# Reshaping a minibinder against an actinomycete nucleotidyltransferase domain protein

Our target is a nucleotidyltransferase domain-containing protein from Actinomycetes: MTFEAFLARALRDPQVLGVVLSGSQAREGAATAHSDHDVYLIVTDASAATPSRGAVLDVAVMTLDEFRDHALPGSGTEWNRYSFAYAKVLKDAGGIGELVAAKGALSPGEARVLAPQALGGFLNGVYRCLKNDRAGDALGARLDGAESLPYYLEYVFALHGRVRPYNKYLAWELRRHPLSLPMWAADELLPRLAAALSPEVARAVRGLLNELEPHARAAGHGDVFDGWGDDLAFMRGE

Our starting design is a minibinder of 80 residues: NKEKYRALYEEAKALLAYYAAKLAAGELTEEDFEESKQISADLYKLFYKVPDDPELFEQVIELLIEIGKFQFLVIGKMFF

The predicted pose of the binder on its target:
């Protein structure tokens, strides 16, 4: 079934409350000739619709009640939140647009909660990376450095009220929807992330920390750094 | 609903204090840590229900921040 035929059927079906397009087809300039359509079908409890995966069309099915909490903090499905950033609502039979918007960006309250948590994860990974490097454990340093990077990205995007992109869309998002500072531009940030995935990991993650710290303090997150006490000098390279 | 939400907040706060004390005493178990994740889930549900109560909303935000700090401390102490 083509996407157009699927959509026409969904638009006529009274059991379909919402049709949400995600993936590369929802992200301007991200689709290729080989891209499929990633679709969320939001349905009533009476719907017989089932999920499917095809060559050109992937369909996930949720009831409206399932969708309310889906992908939000506390849901157990937080990993799917970025799907709703830039998503297009193609059918809305009541409240779907508001639910999609609430998932696709962080509210101020969510950002206040999630940012310091992500920063804590980043600093923990940097500390472990640098201790392993000092001990001569090159593999341990690379593993811990790599583990710090998702937290760094989550923190930086949370500072902007945004959901961290899936790795597949990181370069696209940084270029299409730039963050607030030149240090987070695609041409500046992506090489630094690559360095943190190389034998230069210790120097690279320390660089990320030192560059980030003044901005994180200006944002009110200095207590997350100060909680490291005397170890912070080690982490900075002092 | 205000009284109910206040009571849920106070219960979560007391539970976090209890688990924090167990961690400090070296008595926190893996089961305790998994239960602390349920506290986070319950607080997030409350977070979405109380934005029209500014005092309680602020308190829920602060408690969510504190439980996140607790959880990273546990990871560092119990697993490394």
């Amino acid at each position: 079934m083509t996407f157009e035929a699927f959509l026409a059927r969904a638009l006529r079906d009274p059991q379909v409350l919402g049709v949400v397009l995600s993936g590369s087809q929802a992200r301007e300039g991200a689709a290729t000739a080989h891209s499929d359509h990633d679709v969320y079908l939001i349905v009533t409890d009476a719907s017989a619709a089932t999920p499917s995966r095809g060559a050109v069309l992937d369909v996930a099915v949720m009831t409206l009640d399932e969708f309310r909490d889906h992908a939000l903090p506390g849901s157990g499905t937080e990993w799917n939140r970025y799907s709703f950033a830039y998503a297009k609502v193609l059918k809305d039979a009541g409240g779907i647009g508001e639910l999609v918007a609430a998932k696709g960006a962080l509210s101020p309250g969510e950002a206040r909660v999630l940012a310091p948590q992500a920063l804590g994860g980043f600093l923990n990974g940097v500390y472990r990376c640098l201790k392993n490097d000092r001990a001569g454990d090159a593999l341990g340093a690379r593993l811990d450095g790599a583990e710090s990077l998702p937290y760094y990205l989550e923190y930086v995007f949370a500072l902007h009220g945004r959901v961290r992109p899936y790795n597949k869309y990181l370069a696209w998002e940084l270029r299409r929807h730039p963050l607030s500072l030149p240090m987070w531009a695609a041409d500046e940030l992506l090489p630094r992330l690559a360095a943190a995935l190389s034998p230069e990991v210790a120097r690279a993650v320390r660089g990320l920390l030192n560059e980030l710290e003044p901005h994180a303090r200006a944002a009110g997150h200095g207590d997350v750094f100060d909680g490291w006490g005397d170890d912070l000098a080690f982490m900075r390279g002092e | 609903n205000k009284e109910k939400y206040r009571a849920l907040y106070e219960e979560a706060k007391a539970l976090l204090a209890y688990y924090a004390a167990k961690l400090a005493a070296g008595e926190l178990t893996e089961e305790d840590f998994e239960e602390s994740k349920q506290i986070s889930a319950d607080l997030y549900k409350l977070f979405y229900k109380v934005p029209d109560d500014p005092e309680l909303f602020e308190q829920v935000i602060e408690l969510l921040i504190e439980i996140g700090k607790f959880q990273f401390l546990v990871i560092g102490k119990m697993f490394f």

The site is mostly helical. Its spine is the target stretch from Gly109 to Lys131, which offers charged side chains at Glu110 and Arg112, a hydrophobic patch around Val113, and a flat surface at Gly120 and Gly121. Beside it lie a target loop carrying Leu72, Pro73 and Gly74, and a helical region with Asp223, Trp228 and Asp231.

The binder's second helix faces the loop and the beginning of the spine, while its third helix runs along the spine. All the structures and outcomes we discuss are computed predictions, and real binding may differ.

## F47L

We begin in the binder's second helix, replacing Phe47 with leucine, and the modelled interface deteriorates. The phenylalanine rests against target Gly109 and Glu110, whereas leucine finds no lasting contact. A glycine leaves the surface of a helix exposed, and a broad ring probably covers that surface in a way the shorter leucine cannot. We keep Phe47.

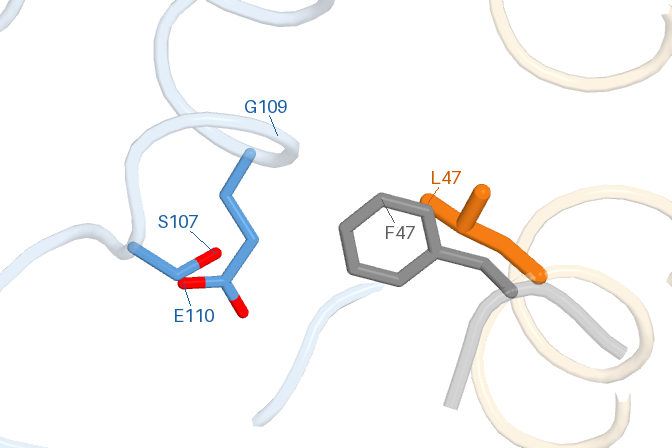
F47L beside target Ser107, Gly109 and Glu110, with the old side chain in gray, the new one in orange and target residues in blue. Only one of the repeated predictions is pictured each time, with dashes for its possible hydrogen bonds; the discussion ignores those that don't recur across predictions.

## G68P

Proline in place of Gly68, in the binder's third helix, is predicted to be tolerated. Glycine only grazes target Gln117, and proline settles against it. Elsewhere, however, the binder loses the salt bridge from Lys69 to target Asp223, along with the contacts of Phe72 with target Tyr151 and Phe80 with target Arg128. Gain and losses may offset each other, and the starting design stays.

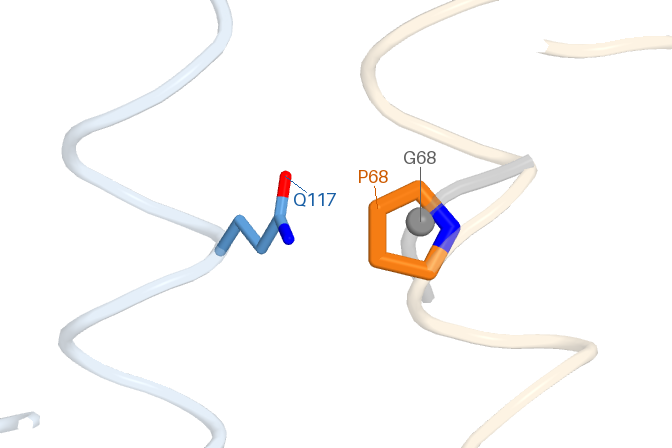
G68P next to target Gln117.

## Y48S

Back in the second helix, we change binder Tyr48 to serine. The modelled interface deteriorates sharply. Tyrosine lies against target Leu72, Pro73 and Glu110 and hydrogen-bonds to that glutamate, so one side chain links the loop to the spine. Serine holds none of these contacts, presumably because it is too short to cross the gap. The tyrosine stays.

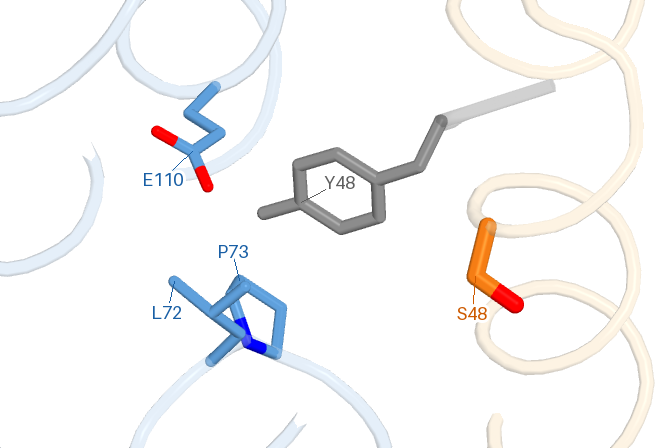
Y48S with target Leu72, Pro73 and Glu110.

## Y44W

One helical turn away, binder Tyr44 becomes tryptophan, and the modelled interface improves. Tyrosine already touches target Pro73, Gly74 and Val113. Tryptophan keeps those partners and adds Glu110 and Leu114, which suggests that its larger double ring fills the space between loop and helix more completely. This candidate becomes the best design so far, and we carry Trp44 forward.

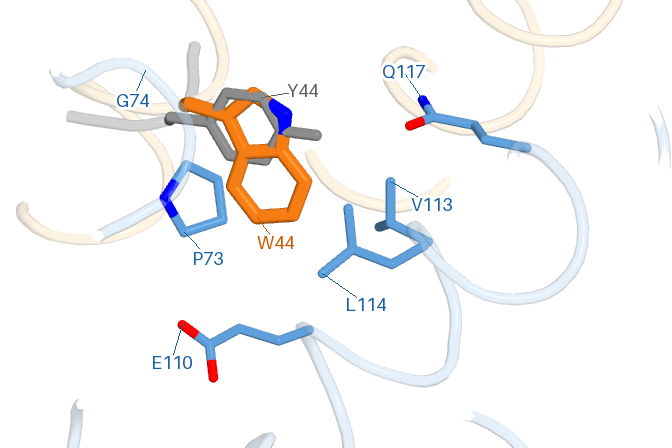
Y44W among target Pro73, Gly74, Glu110, Val113, Leu114 and Gln117.

## L64F

Exchanging Leu64 for phenylalanine in the binder's third helix is predicted to be damaging. Either residue contacts target Val113 and makes a backbone hydrogen bond to target Gln117, so we look to the neighbours.

Binder Phe72 gains contact with Gln117, but binder Trp44 loses target Glu110 and binder Ile65 loses Val113. The ring may be crowding a region that is already well filled. We retain Leu64.

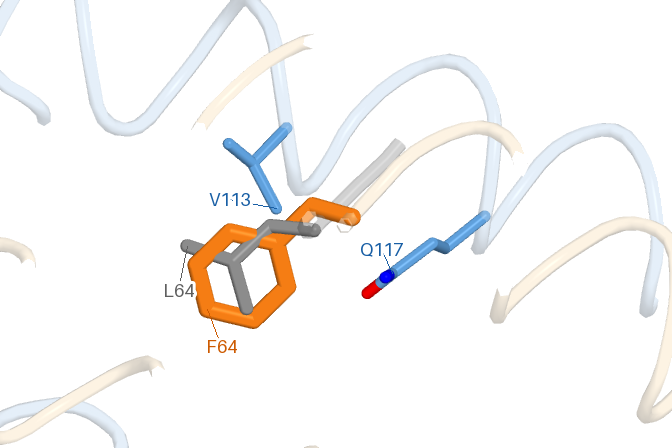
L64F beside target Val113 and Gln117.

## K69Q and F80L

This candidate combines glutamine at binder position 69, in the third helix, with leucine at position 80, the end of the chain. The modelled interface holds level. Lys69's salt bridge to target Asp223 gives way to a glancing contact, while leucine rests on target Arg128 as phenylalanine does. Binder Lys45 also gains a hydrogen bond to the backbone of target Gly74.

The salt bridge seems dispensable in this setting, although the pairing could hide compensating effects. Neither substitution is kept.

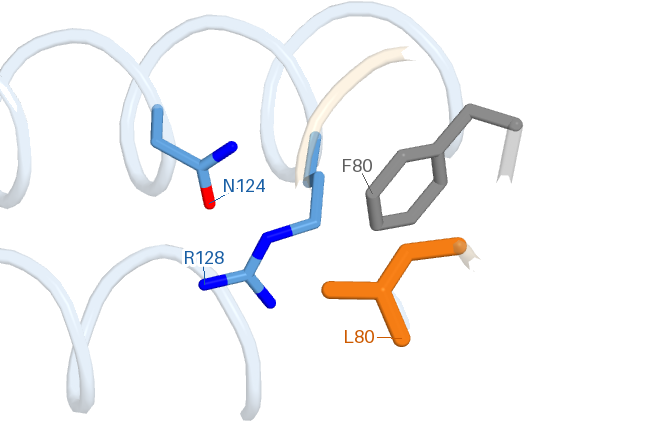
F80L near target Asn124 and Arg128.

## K45R and L64F

When binder Lys45 becomes arginine and Leu64 becomes phenylalanine together, the modelled interface deteriorates. Lys45, in the second helix, brushes target Gly74, and arginine has no stable partner. Phe64 still meets target Val113, but the backbone hydrogen bond to target Gln117 disappears, and binder Ile65 again loses Val113.

The outcome resembles that of L64F alone, so we cannot assign a separate cost to the arginine. Both are set aside.

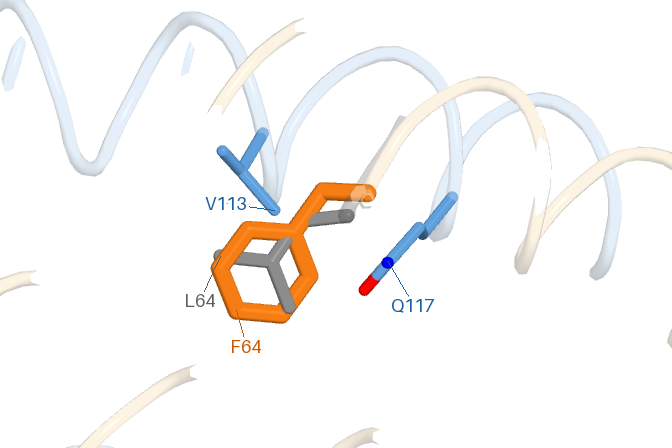
L64F, from the candidate that also carries K45R, with target Val113 and Gln117.

## F72N and F80N

Now two binder phenylalanines, Phe72 in the third helix and the terminal Phe80, both become asparagine. The pair is predicted to be advantageous. Phe72 touches target Gly120, Gly121 and Tyr151, and Asn72 retains only Gly120. At position 80, the contact moves from target Arg128 to Tyr127.

These contacts do not readily explain the gain. Smaller polar residues may let this end of the binder settle more comfortably, but we cannot say which substitution matters. Both join Trp44 in the best design so far.

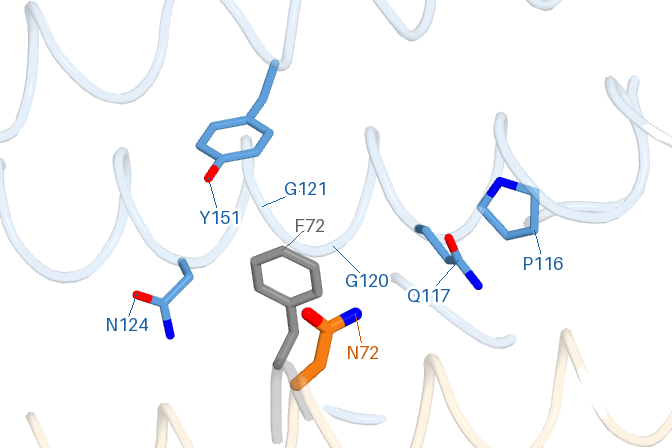
F72N with target Pro116, Gln117, Gly120, Gly121, Asn124 and Tyr151.

## Y48R

Arginine replacing binder Tyr48 is predicted to be tolerated. At this stage, tyrosine contacts target Leu72 and Glu110 and hydrogen-bonds to the latter. Arginine keeps Leu72, forms a salt bridge with target Asp69 and donates a hydrogen bond to the backbone of target Pro73.

Compare this with serine. A long side chain with a polar tip can apparently stand in for the ring by finding partners of its own. With no clear gain, we stay with tyrosine.

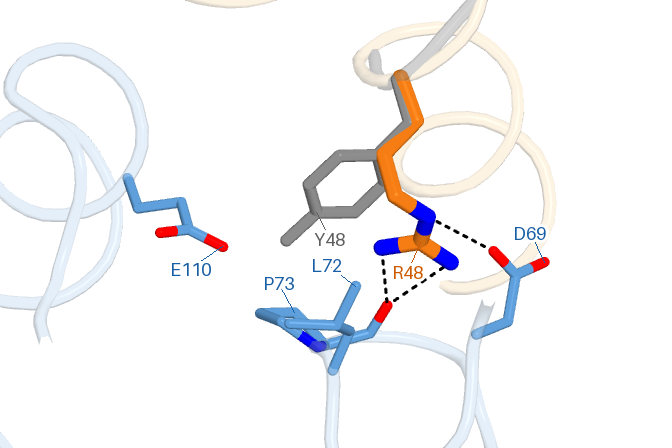
Y48R among target Asp69, Leu72, Pro73 and Glu110.

## L64A and I75L

In the binder's third helix, Leu64 becomes alanine and Ile75 becomes leucine, leaving the modelled interface about as good as before. Alanine still reaches target Val113, though the backbone hydrogen bond to target Gln117 is lost. Either residue at position 75 only skims target Asn124. Position 64 thus seems to accept shrinking more readily than enlargement, at least in this pairing. We adopt neither change.

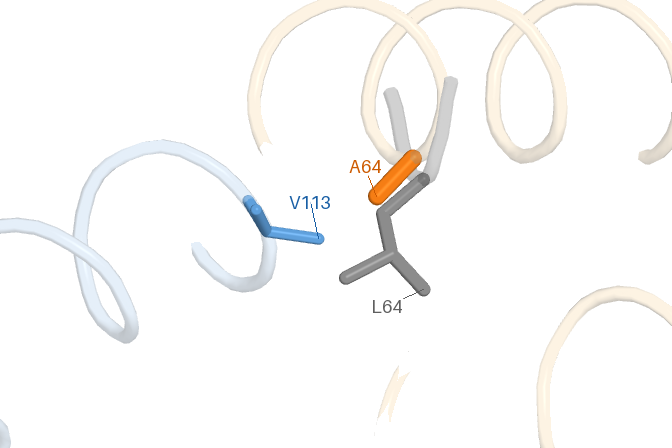
L64A against target Val113.

## A41S

Serine for Ala41, in the binder's second helix, makes little difference to the prediction. Alanine lies at the edge of contact with target Gly74, and serine adds a hydrogen bond to its backbone. Such a bond may bring little because both partners could otherwise bond to water. Ala41 remains.

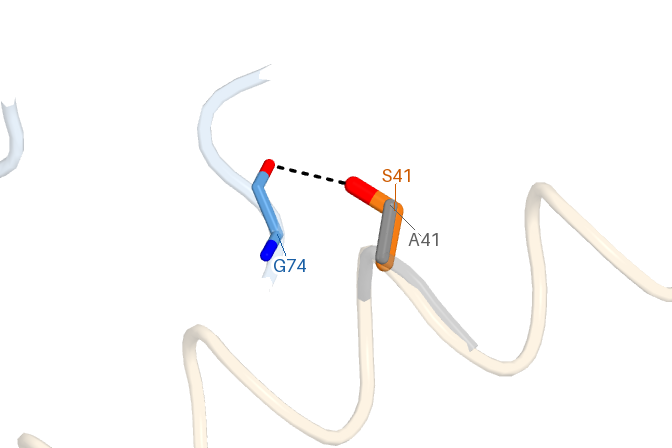
A41S beside target Gly74.

## G68S

We return to binder Gly68 with serine, which is predicted to be tolerated. Like proline, it makes fuller contact with target Gln117 than glycine does, but binder Leu64 loses its backbone hydrogen bond to that same residue. Both substitutions at 68 appear to trade one interaction for another, and we keep glycine.

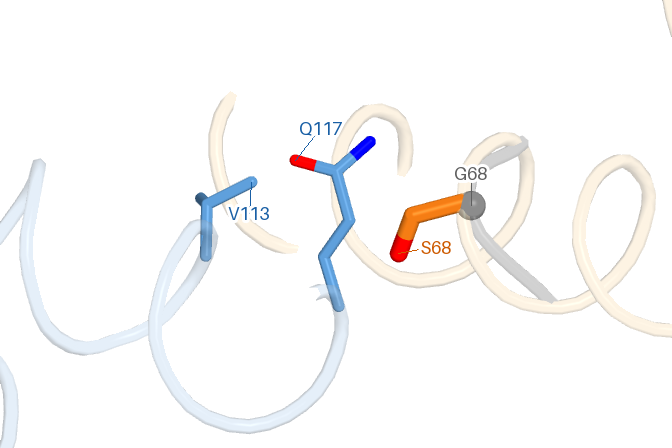
G68S near target Val113 and Gln117.

## N72L

With leucine in place of binder Asn72, the modelled interface neither improves nor deteriorates appreciably. Both side chains sit on target Gly120. They are similar in size and different in polarity, so the asparagine's amide is probably not essential here. Asn72 carries on.

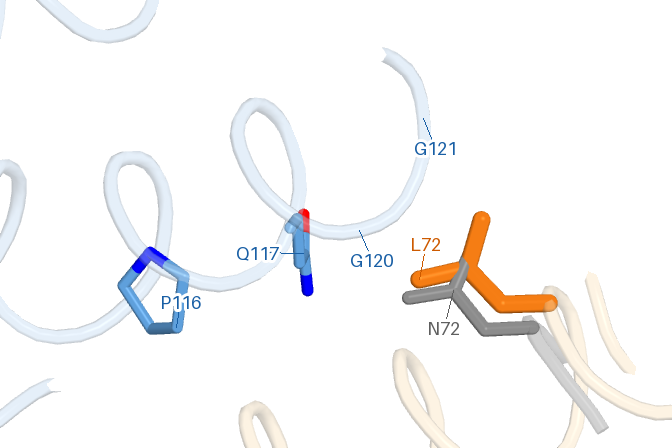
N72L with target Pro116, Gln117, Gly120 and Gly121.

## I65E

Changing Ile65 to glutamate in the binder's third helix is predicted to be tolerated. Glutamate preserves isoleucine's contacts with target Arg112 and Val113 and adds a salt bridge to the arginine, while binder Asn72 loses target Gly120. That loss, or the cost of partly burying a charge, may cancel the benefit of the new pair. We keep Ile65.

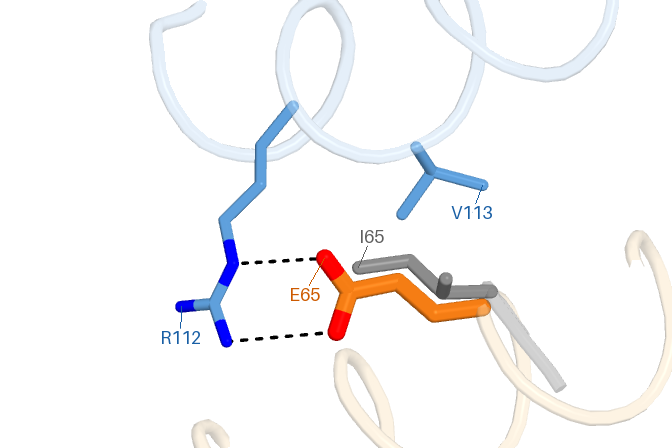
I65E beside target Arg112 and Val113.

## G76R

Toward the end of the third helix, binder Gly76 becomes arginine. The modelled interface improves. Glycine scarcely reaches target Asn124, whereas arginine extends to another part of the target, where it hydrogen-bonds to the backbone of Gly227, lies against Trp228 and forms a salt bridge with Asp231. Binder Asn72 also gains a hydrogen bond to the backbone of target Gln117.

The likely explanation is that arginine suits this patch in both reach and chemistry, with a long chain for the aromatic surface and a positive tip for the oxygens. Arg76 enters the best design so far.

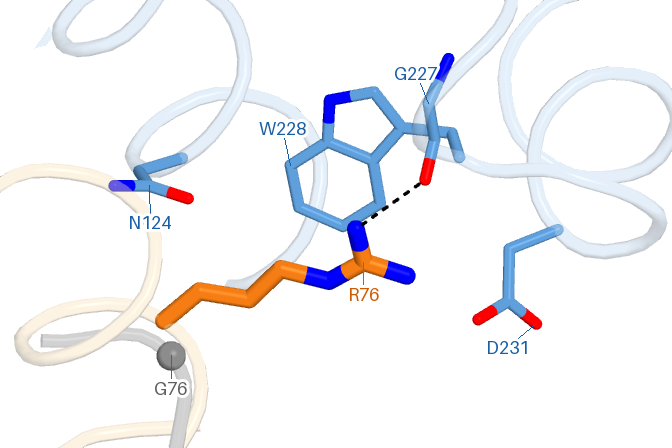
G76R with target Asn124, Gly227, Trp228 and Asp231.

## I75T

Next door, threonine replaces binder Ile75, and the prediction is essentially unchanged. Isoleucine has only faint contact with target Asn124 and Arg128, and threonine with Asn124 alone. As with the earlier leucine, this suggests a position on the margin of the interface. Ile75 stays.

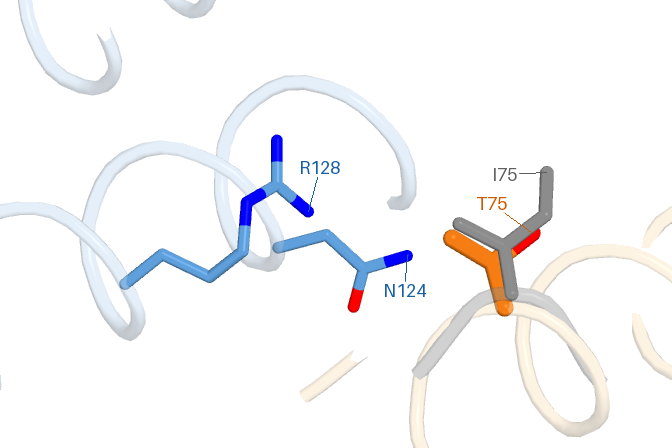
I75T near target Asn124 and Arg128.

## Y48T and L64F

Threonine at binder position 48, combined with phenylalanine at 64, is predicted to be severely damaging. Threonine gives up the tyrosine's hold on target Leu72 and Glu110. Phe64 keeps target Val113 but loses the backbone hydrogen bond to target Gln117. Binder Ile65 also parts from target Arg112 and Val113, and binder Asn72 loses its bond to Gln117.

Both substitutions plausibly contribute, given what Y48S and L64F do separately, but this candidate cannot tell us their shares. Neither is retained.

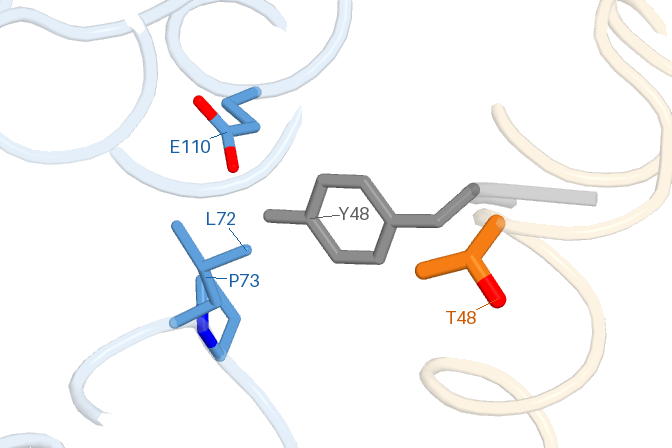
Y48T with target Leu72, Pro73 and Glu110.

## R76P

Replacing binder Arg76 with proline makes the modelled interface deteriorate. The links to target Gly227, Trp228 and Asp231 vanish, leaving a slight touch on Asn124. Binder Asn72 also loses a backbone hydrogen bond to Asn124, and binder Asn80 loses target Tyr127. Proline lacks arginine's reach and may additionally distort the end of the helix. We keep Arg76.

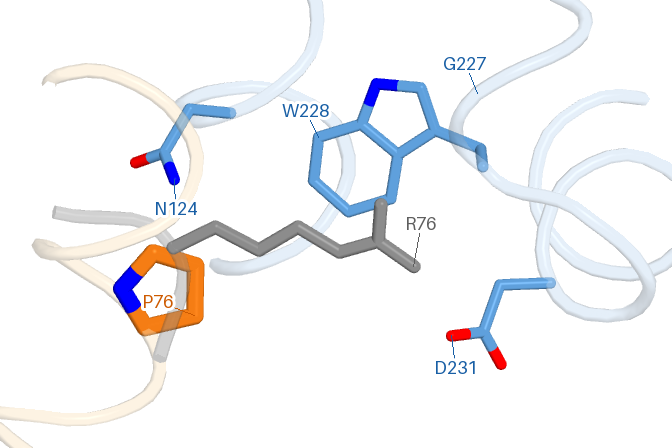
R76P beside target Asn124, Gly227, Trp228 and Asp231.

## Y44W, F72N, G76R and F80N together

The best design overall carries these four substitutions: NKEKYRALYEEAKALLAYYAAKLAAGELTEEDFEESKQISADLWKLFYKVPDDPELFEQVIELLIEIGKFQNLVIRKMFN

Its modelled interface is greatly improved over the start, and is predicted with confidence.

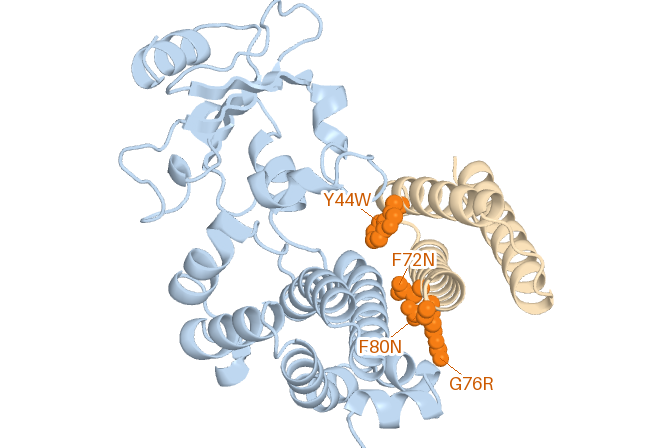
The whole final complex, with the target in pale blue, the binder in pale orange and the side chains that differ from the start as orange spheres.

So what does this target want from a binder? On the binder's second helix, the predictions favor large side chains: tryptophan at 44 between the target's loop and spine, phenylalanine at 47 over target Gly109 and Glu110, and a long residue with a polar tip at 48, either tyrosine or arginine.

On the third helix, they favor a modest side chain at 64 against target Val113, and arginine at 76 reaching target Gly227, Trp228 and Asp231. Binder Glu58, Ile61 and Ile65 gather around target Arg112, and binder Lys69 pairs with target Asp223, although the need for those contacts is not established. Asparagines at 72 and 80 are favored as a pair over phenylalanines, with leucine serving about equally at 72.

The predictions argue against short side chains at binder position 48, leucine at 47, phenylalanine at 64 and proline at 76. They also show little reward for an isolated extra hydrogen bond or salt bridge, as at 41 and 65.